Substitutions in a minibinder against a DUF6265 domain

A tyrosine on one of the target's strands, accompanied by methionines and acidic side chains, marks the site studied here. The target is a DUF6265 domain-containing protein from a Flavobacteriales bacterium, and the binder is a 64-residue miniprotein with three helices. All structures are computed, and every change in binding is a prediction rather than a measurement.

Target sequence: MKRFALLCSICLLATACSQKPTVTIADLDWIIGTRSSQQDQMLIYESWSKTSDELLTGKSYYTENGDTMLLETIEIKQIDGELFYCPAVSNQNEGKAIEFKLTSKNPNELVFENPKHDFPKKIVYIQEGNNINAWIEGDGKKISFYMSTIN

Starting binder: EEYVVDLSEATEEDRRLFEFLLRMAERAAERRGIETPEEFVELLREYADRFPLRHLFDRFVKPR

In silico complex, binder last:
């Protein structure tokens, strides 16, 4: 009967309204900017910019004798509604991409994971005001990169 | 086990980055009292994970 099918349609719409939103690049403006982390008496800088609505681009570097020495470039990409943390090293001759998938739901506490990677297996970024509490971890080892704004 | 560092095919940028890695590990070895080549290589590997330069460690540090 027509009225029975209409009730099924209404129930389906109500179910759709209960779905949680996914984290998107638009939620991540707090990552943008330049920060420093003190690593064993050395200042390491990390700088993020928004390249598109689906891409953040990051760089980590240090300075030496007026030169900037690039350690890593990083992309946070949105692909088919999923977020990936994709580090790229300056000499990846083999063309092998390493991707860490977002597994957390709070847009202010990001957890990216790749259990198949040797180290790290997990990358964490937690918003703390204008600062970022970040670390990498795997197999009982943790390396902290607390990033303070330089502005 | 003996280790060899061969930078003969390194670009200037890779050489500077690997030398940075060595300096940081050497300073840490001095602070920690590390005296054996094996312990130093383990420390160098730890620092390669920290600065993420593991690709340079894998390329330029070989057992002999």
């Amino acid at each position: 009967m027509k009225r029975f099918a209409l009730l099924c349609s209404i129930c389906l719409l109500a179910t759709a309204c209960s779905q949680k939103p996914t984290v998107t690049i638009a939620d991540l403006d707090w990552i943008i900017g330049t920060r420093s982390s003190q690593q064993d008496q050395m200042l390491i800088y990390e700088s993020w910019s928004k390249t598109s609505d689906e891409l953040l681009t990051g760089k980590s570097y240090y300075t030496e004798n007026g030169d900037t020495m690039l350690l890593e470039t990083i992309e946070i990409k949105q692909i088919d509604g999923e977020l990936f943390y994709c580090p790229a090293v300056s000499n990846q001759n083999e063309g092998k991409a390493i991707e860490f998938k977002l597994t957390s739901k709070n847009p202010n506490e990001l957890v990216f994971e790749n259990p198949k990677h040797d180290f790290p297996k997990k990358i964490v970024y937690i918003q703390e005001g204008n600062n970022i509490n970040a670390w990498i971890e795997g197999d009982g080892k943790k390396i902290s990169f607390y990033m303070s704004t330089i502005n | 086990e003996e280790y060899v560092v061969d930078l003969s095919e390194a670009t200037e940028e890779d050489r500077r980055l690997f030398e940075f890695l060595l300096r940081m590990a050497e300073r840490a070895a001095e602070r920690r009292g590390i005296e054996t080549p094996e312990e130093f290589v383990e420390l160098l590997r730890e620092y390669a994970d920290r600065f993420p330069l593991r690709h340079l460690f894998d390329r330029f540090v070989k057992p002999r």

Initially, the binder's helix 1 lies against target Met42, Tyr62 and Met69 and forms salt bridges with target Asp40, Glu64 and Asp67. Helices 2 and 3 reach target Ile44, Leu71, Phe119 and Ile143, among others. Each step makes substitutions in the binder and is compared with the working design, the best so far.

1. With p.Met24Leu, predicted affinity decreases sharply. This helix 1 side chain moves from target Asp40 to Met42, a seemingly better partner for leucine. However, binder Arg16 loses its salt bridge to target Asp67, and binder Leu17 leaves target Tyr62 and Met69. The branched side chain may seat the helix differently. Methionine stays.

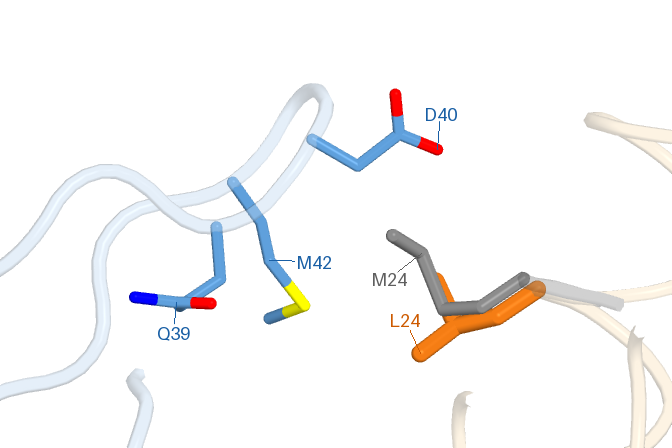
p.Met24Leu near target Gln39, Asp40 and Met42, with the old side chain gray, the new one orange and target residues blue. These views use one predicted model apiece and draw its polar contacts as dashes; the description keeps to bonds found in a majority of the models.

2. The substitution p.Asp14Glu scores level with the working design. Aspartate at this helix 1 position has no consistent target contact, and the longer glutamate only grazes target Asn91. The position appears peripheral, and aspartate is retained.

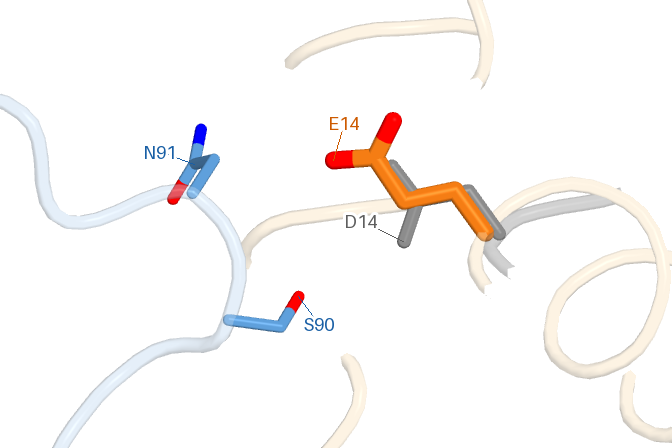
p.Asp14Glu beside target Ser90 and Asn91.

3. The combination p.Phe51Pro/p.Arg54Lys/p.His55Ser is predicted to bind far worse. Previously, binder Phe51 rests on target Gln39 and Ile44, Arg54 pairs with target Asp118, and His55 meets target Val89. The variant cannot be placed reliably on the target. Proline may distort helix 2, but the three effects cannot be separated, and none of the substitutions is kept.

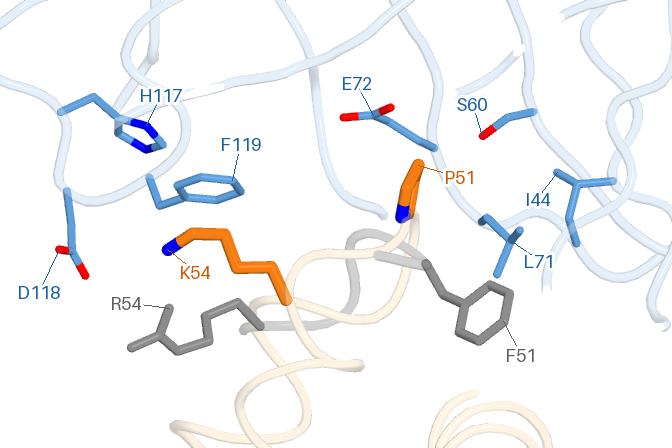
p.Phe51Pro/p.Arg54Lys, laid onto the earlier pose, with target Ile44, Leu71, Glu72 and Asp118.

4. After p.Leu53Asn, the design scores far below the working design. Leucine in helix 3 makes a nonpolar contact with target Leu71, whereas polar asparagine finds no stable partner. The contacts lost by binder Arg16 and Leu17 in step 1 disappear again. Leucine remains, and probably helps hold the whole binder in position.

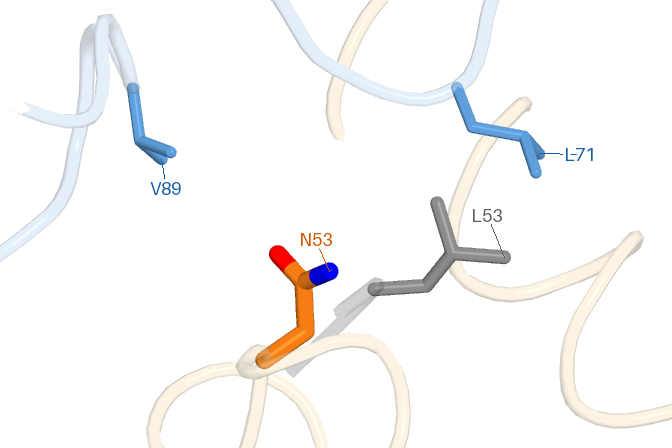
p.Leu53Asn with target Leu71 and Val89.

5. Predicted affinity falls steeply with p.Asp14Tyr/p.Ala28Leu/p.Arg31Ser, all in helix 1. Two side chains with little or no target contact become bulkier, and serine replaces the arginine that pairs with target Asp40. No trustworthy binding position emerges, so crowding and the missing charge are both only candidate causes. The set is discarded.

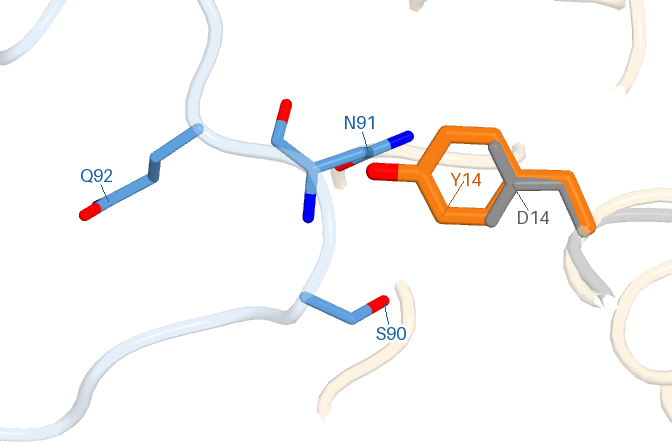
p.Asp14Tyr, laid onto the earlier pose, near target Ser90, Asn91 and Gln92.

6. The p.His55Ile variant is inferior by the score. Isoleucine in helix 3 preserves histidine's contact with target Val89 and adds Gln92. Yet binder Leu17 again leaves target Tyr62 and Met69, this time for Leu71, and binder Arg16 releases target Asp67. The local gain seems to cost helix 1 its seating, and histidine stays.

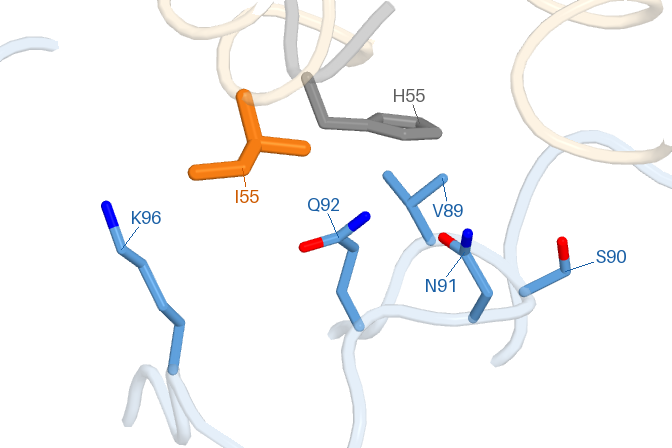
p.His55Ile among target Val89, Asn91 and Gln92.

7. With p.Phe20His, the binder is predicted to bind worse. Both rings touch target Met42 and Tyr62 from helix 1, but the binder shifts, breaking the salt bridges from its Arg16 and Arg23 to target Asp67 and Glu64. A smaller, more polar ring presumably suits this hydrophobic patch less well. Phenylalanine is kept.

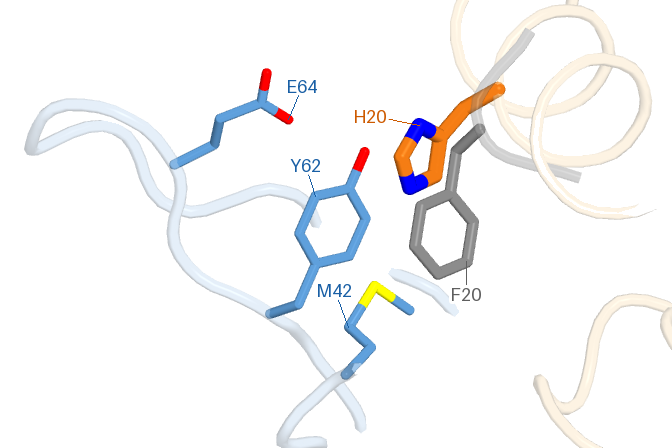
p.Phe20His with target Met42, Tyr62 and Glu64.

8. Together, p.Leu17Ile/p.Met24Leu/p.Arg59His decrease predicted affinity. Isoleucine only brushes target Tyr62 and Met69, where leucine sat firmly. Leu24 trades target Asp40 for Gln39 and Met42, while position 59 in helix 3 stays clear of the target. Binder Arg16 gains bonds to target Tyr62 and Glu64, but binder Leu53 loses target Leu71. Since p.Met24Leu is unfavorable alone, isoleucine's share is uncertain. None is adopted.

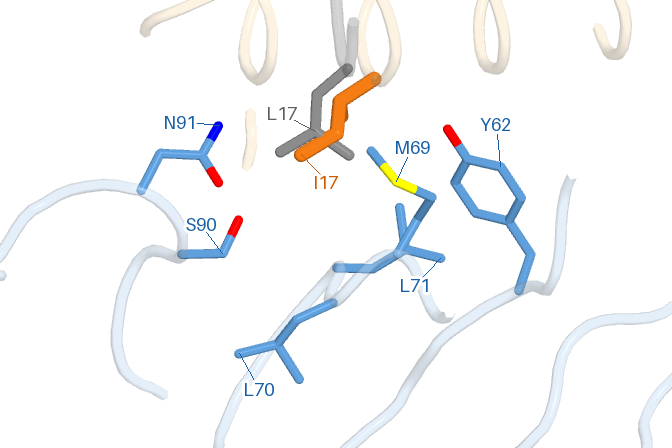
p.Leu17Ile near target Tyr62, Met69, Leu70 and Leu71.

9. The substitution p.Arg16His scores well below the working design. Arginine reaches from helix 1 to pair with target Asp67 and lies along Met69. Histidine, shorter and mostly uncharged, just skims target Tyr62 and Met69, and binder Leu17 loses both of those residues. Length and positive charge both appear useful here, so arginine remains.

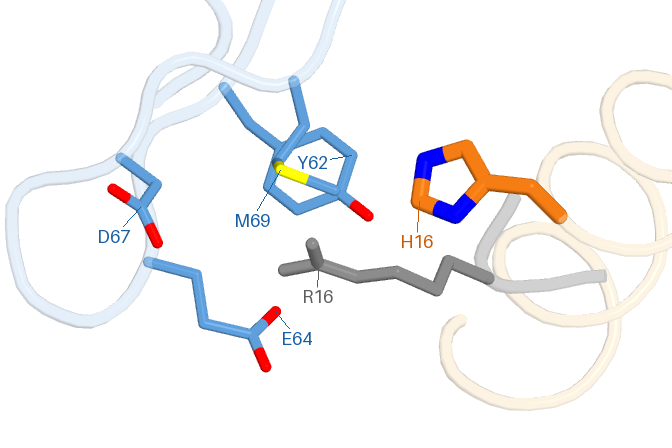
p.Arg16His with target Tyr62, Glu64, Asp67 and Met69.

10. A large decrease in predicted affinity follows p.Ala28Val. Alanine in helix 1 scarcely reaches target Asp40, while valine presses against it. Binder Arg16 and Leu17 once more give up target Asp67, Tyr62 and Met69. Branched bulk beside the carboxylate may lever the helix out of place. Alanine stays.

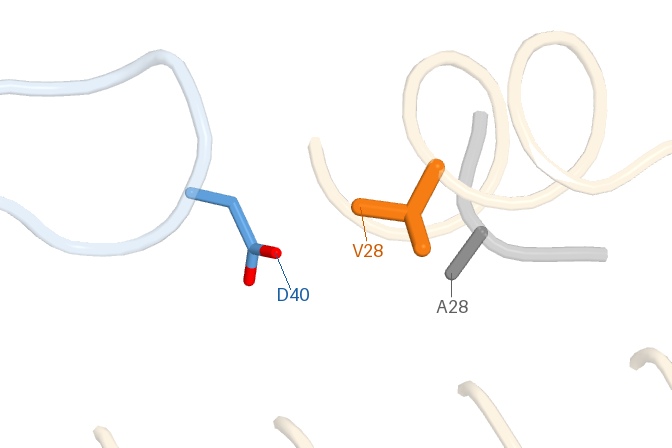
p.Ala28Val next to target Asp40.

11. With p.Arg27Ala/p.Arg50Ala/p.Pro52Gly, predicted affinity increases. Position 27 in helix 1 exchanges a hydrogen bond to target Gln41 for contact with Asp40. Position 50 in helix 2 leaves target Gln39 and Ile143 for Phe145. In the loop, proline rested on target Glu72, which glycine only grazes. Binder Arg16 gains bonds to target Tyr62 and Glu64, although binder Tyr47 loses target Asp40 and binder Asp49 its salt bridge to target Lys141. Smaller side chains may allow a closer fit, but no single substitution can be credited. All three enter the working design.

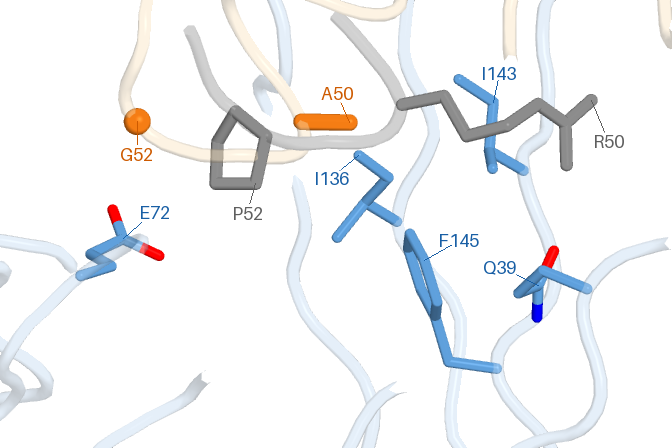
p.Arg50Ala/p.Pro52Gly with target Gln39, Glu72, Ile143 and Phe145.

12. The p.Phe20Tyr variant scores below the new working design. Phenylalanine now contacts target Met42, Ile44, Tyr62 and Leu71, and tyrosine meets the same residues, so the contacts do not explain the decrease. As with histidine, a polar group may be costly in this nonpolar setting. Phenylalanine is retained.

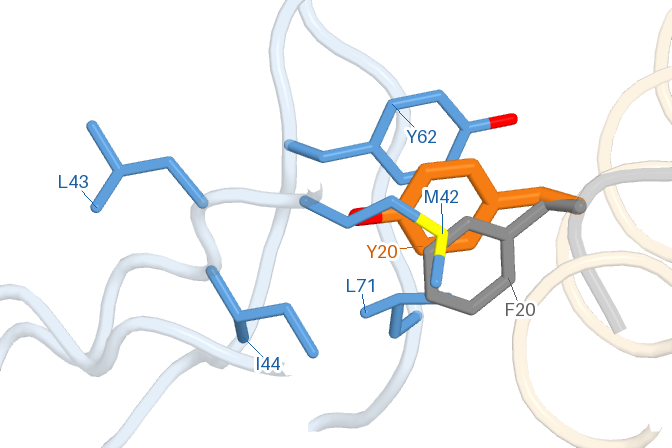
p.Phe20Tyr among target Met42, Ile44, Tyr62 and Leu71.

13. Predicted affinity is essentially unchanged by p.Tyr47Trp. The larger ring in helix 2 keeps target Ile143 and also reaches Phe145, while binder Glu46 loses contact with target Phe119. Gain and loss may cancel, and tyrosine stays.

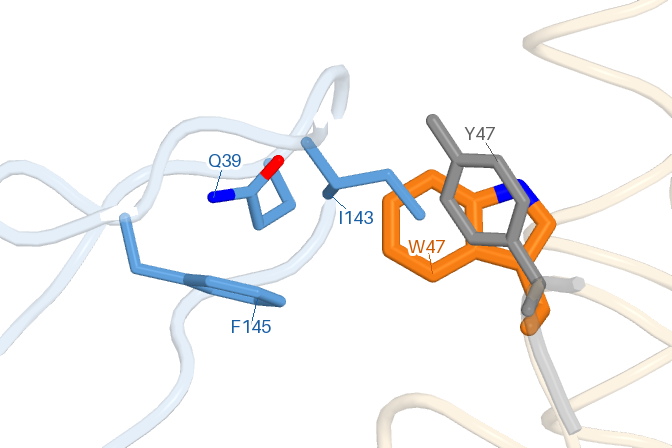
p.Tyr47Trp with target Gln39, Ile143 and Phe145.

14. The p.Glu46Asp variant is superior by the score. Both acids lie against target Phe119 and Lys141 and form a salt bridge with the lysine. Elsewhere, binder Met24 gains target Ile44, and binder Arg32 hydrogen-bonds to the backbone of target Lys142. The shorter side chain may draw helix 2 closer while preserving the charge pair. Aspartate is carried forward.

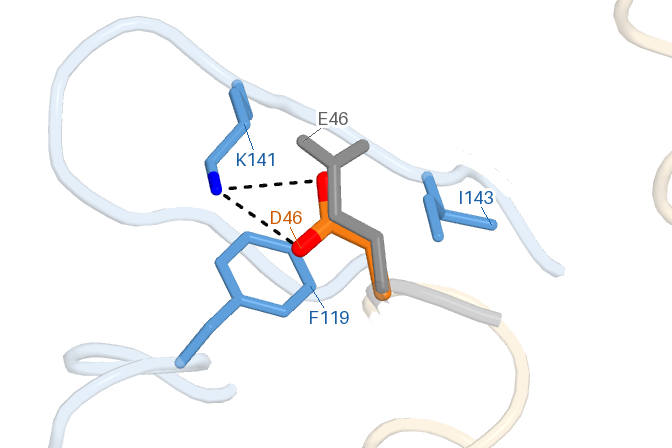
p.Glu46Asp with target Phe119, Lys141 and Ile143.

15. With p.Phe51Leu, the design is predicted to bind better. Phenylalanine in helix 2 touches target Ile44, Leu71 and Phe145, and leucine keeps only Phe145. However, binder Leu53 regains target Leu71, which suggests that the smaller hydrophobic side chain makes room for its neighbor. Leucine joins the working design.

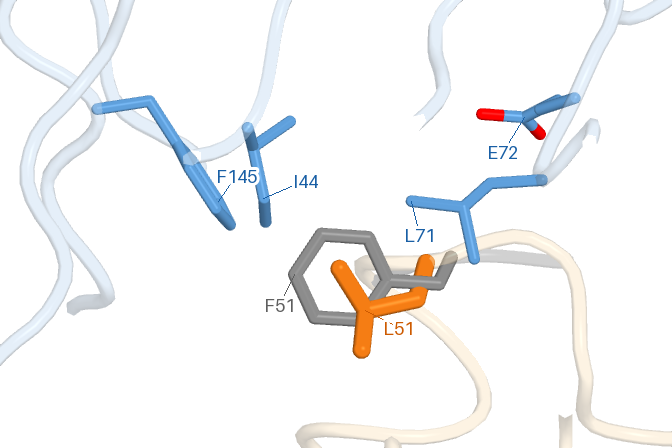
p.Phe51Leu with target Ile44, Leu71, Glu72 and Phe145.

16. The substitution p.Tyr47Ser lowers predicted affinity greatly. Tyrosine's contact with target Ile143 vanishes, and the binder adopts a different pose in which serine just reaches target Leu71. Given that tryptophan was tolerated in step 13, a large ring seems to help orient helix 2. Tyrosine remains.

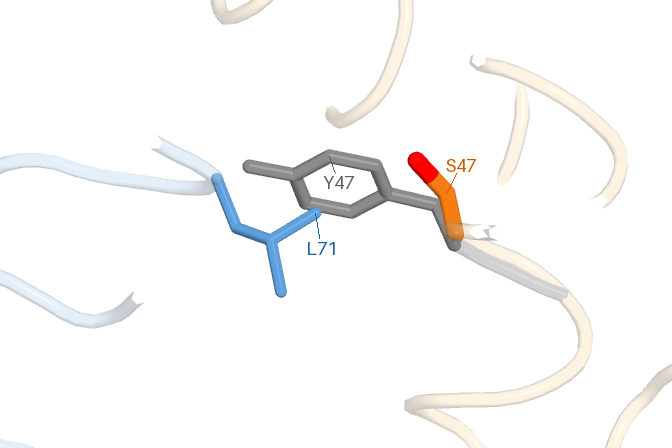
p.Tyr47Ser near target Leu71, with the old binder laid onto the new pose.

17. After p.Arg31Trp, the variant is far inferior by the score. Arginine in helix 1 lies against target Asp40 and forms a salt bridge with it. Uncharged tryptophan rests on target Gln41 instead, the binder shifts, and its Arg16 loses the bonds to target Tyr62 and Glu64. The charge pair probably anchors this end of the helix, and arginine is kept.

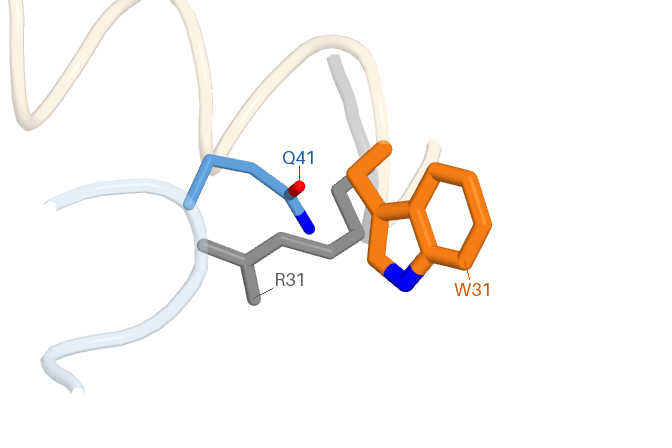
p.Arg31Trp near target Gln41, with the old binder laid onto the new pose.

18. With p.Arg32Lys, predicted affinity holds about steady. Arginine in helix 1 hydrogen-bonds to the backbone of target Lys142, whereas lysine makes no lasting target contact. That bond apparently contributes little. The working design is unchanged.

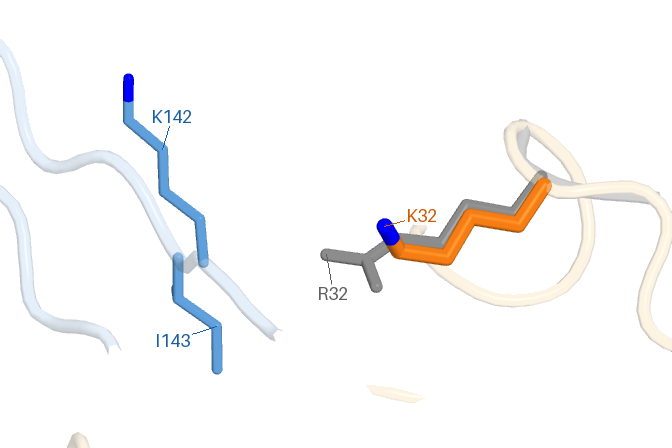
p.Arg32Lys beside target Lys142 and Ile143.

The best design is the one from step 15, carrying p.Arg27Ala/p.Glu46Asp/p.Arg50Ala/p.Phe51Leu/p.Pro52Gly. It is predicted to bind far better than the starting binder, and its interface is modelled with confidence.

Final binder: EEYVVDLSEATEEDRRLFEFLLRMAEAAAERRGIETPEEFVELLRDYADALGLRHLFDRFVKPR

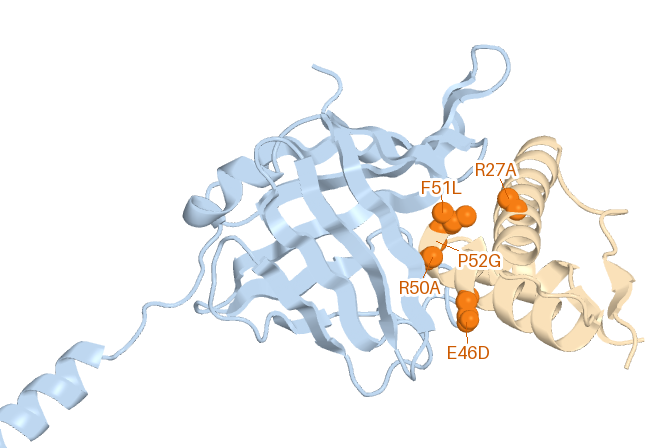
The final complex, with the target pale blue, the binder pale orange and side chains that differ from the start as orange spheres.

The predictions favor a hydrophobic center with charge pairs around it. Binder Leu17, Phe20 and Met24 cover target Met42, Ile44, Tyr62, Met69 and Leu71, with phenylalanine preferred to polar rings and methionine to leucine. Binder Leu53 adds a nonpolar contact with target Leu71, position 47 needs a large aromatic ring on target Ile143, and leucine outscores phenylalanine at 51, beside target Phe145. At the edges, the models favor Arg16 facing target Glu64 and Asp67, Arg31 facing target Asp40, and a short acid at 46 facing target Lys141. Small residues at binder positions 27, 50 and 52 are favored as a group.

The predictions argue against removing the charge at binder positions 16 or 31, placing polar side chains at 20 or 53, shrinking 47 to serine, or adding branched bulk at 28 or 55. An extra local contact tends to score poorly when it comes with helix 1 slipping from target Tyr62, Asp67 and Met69.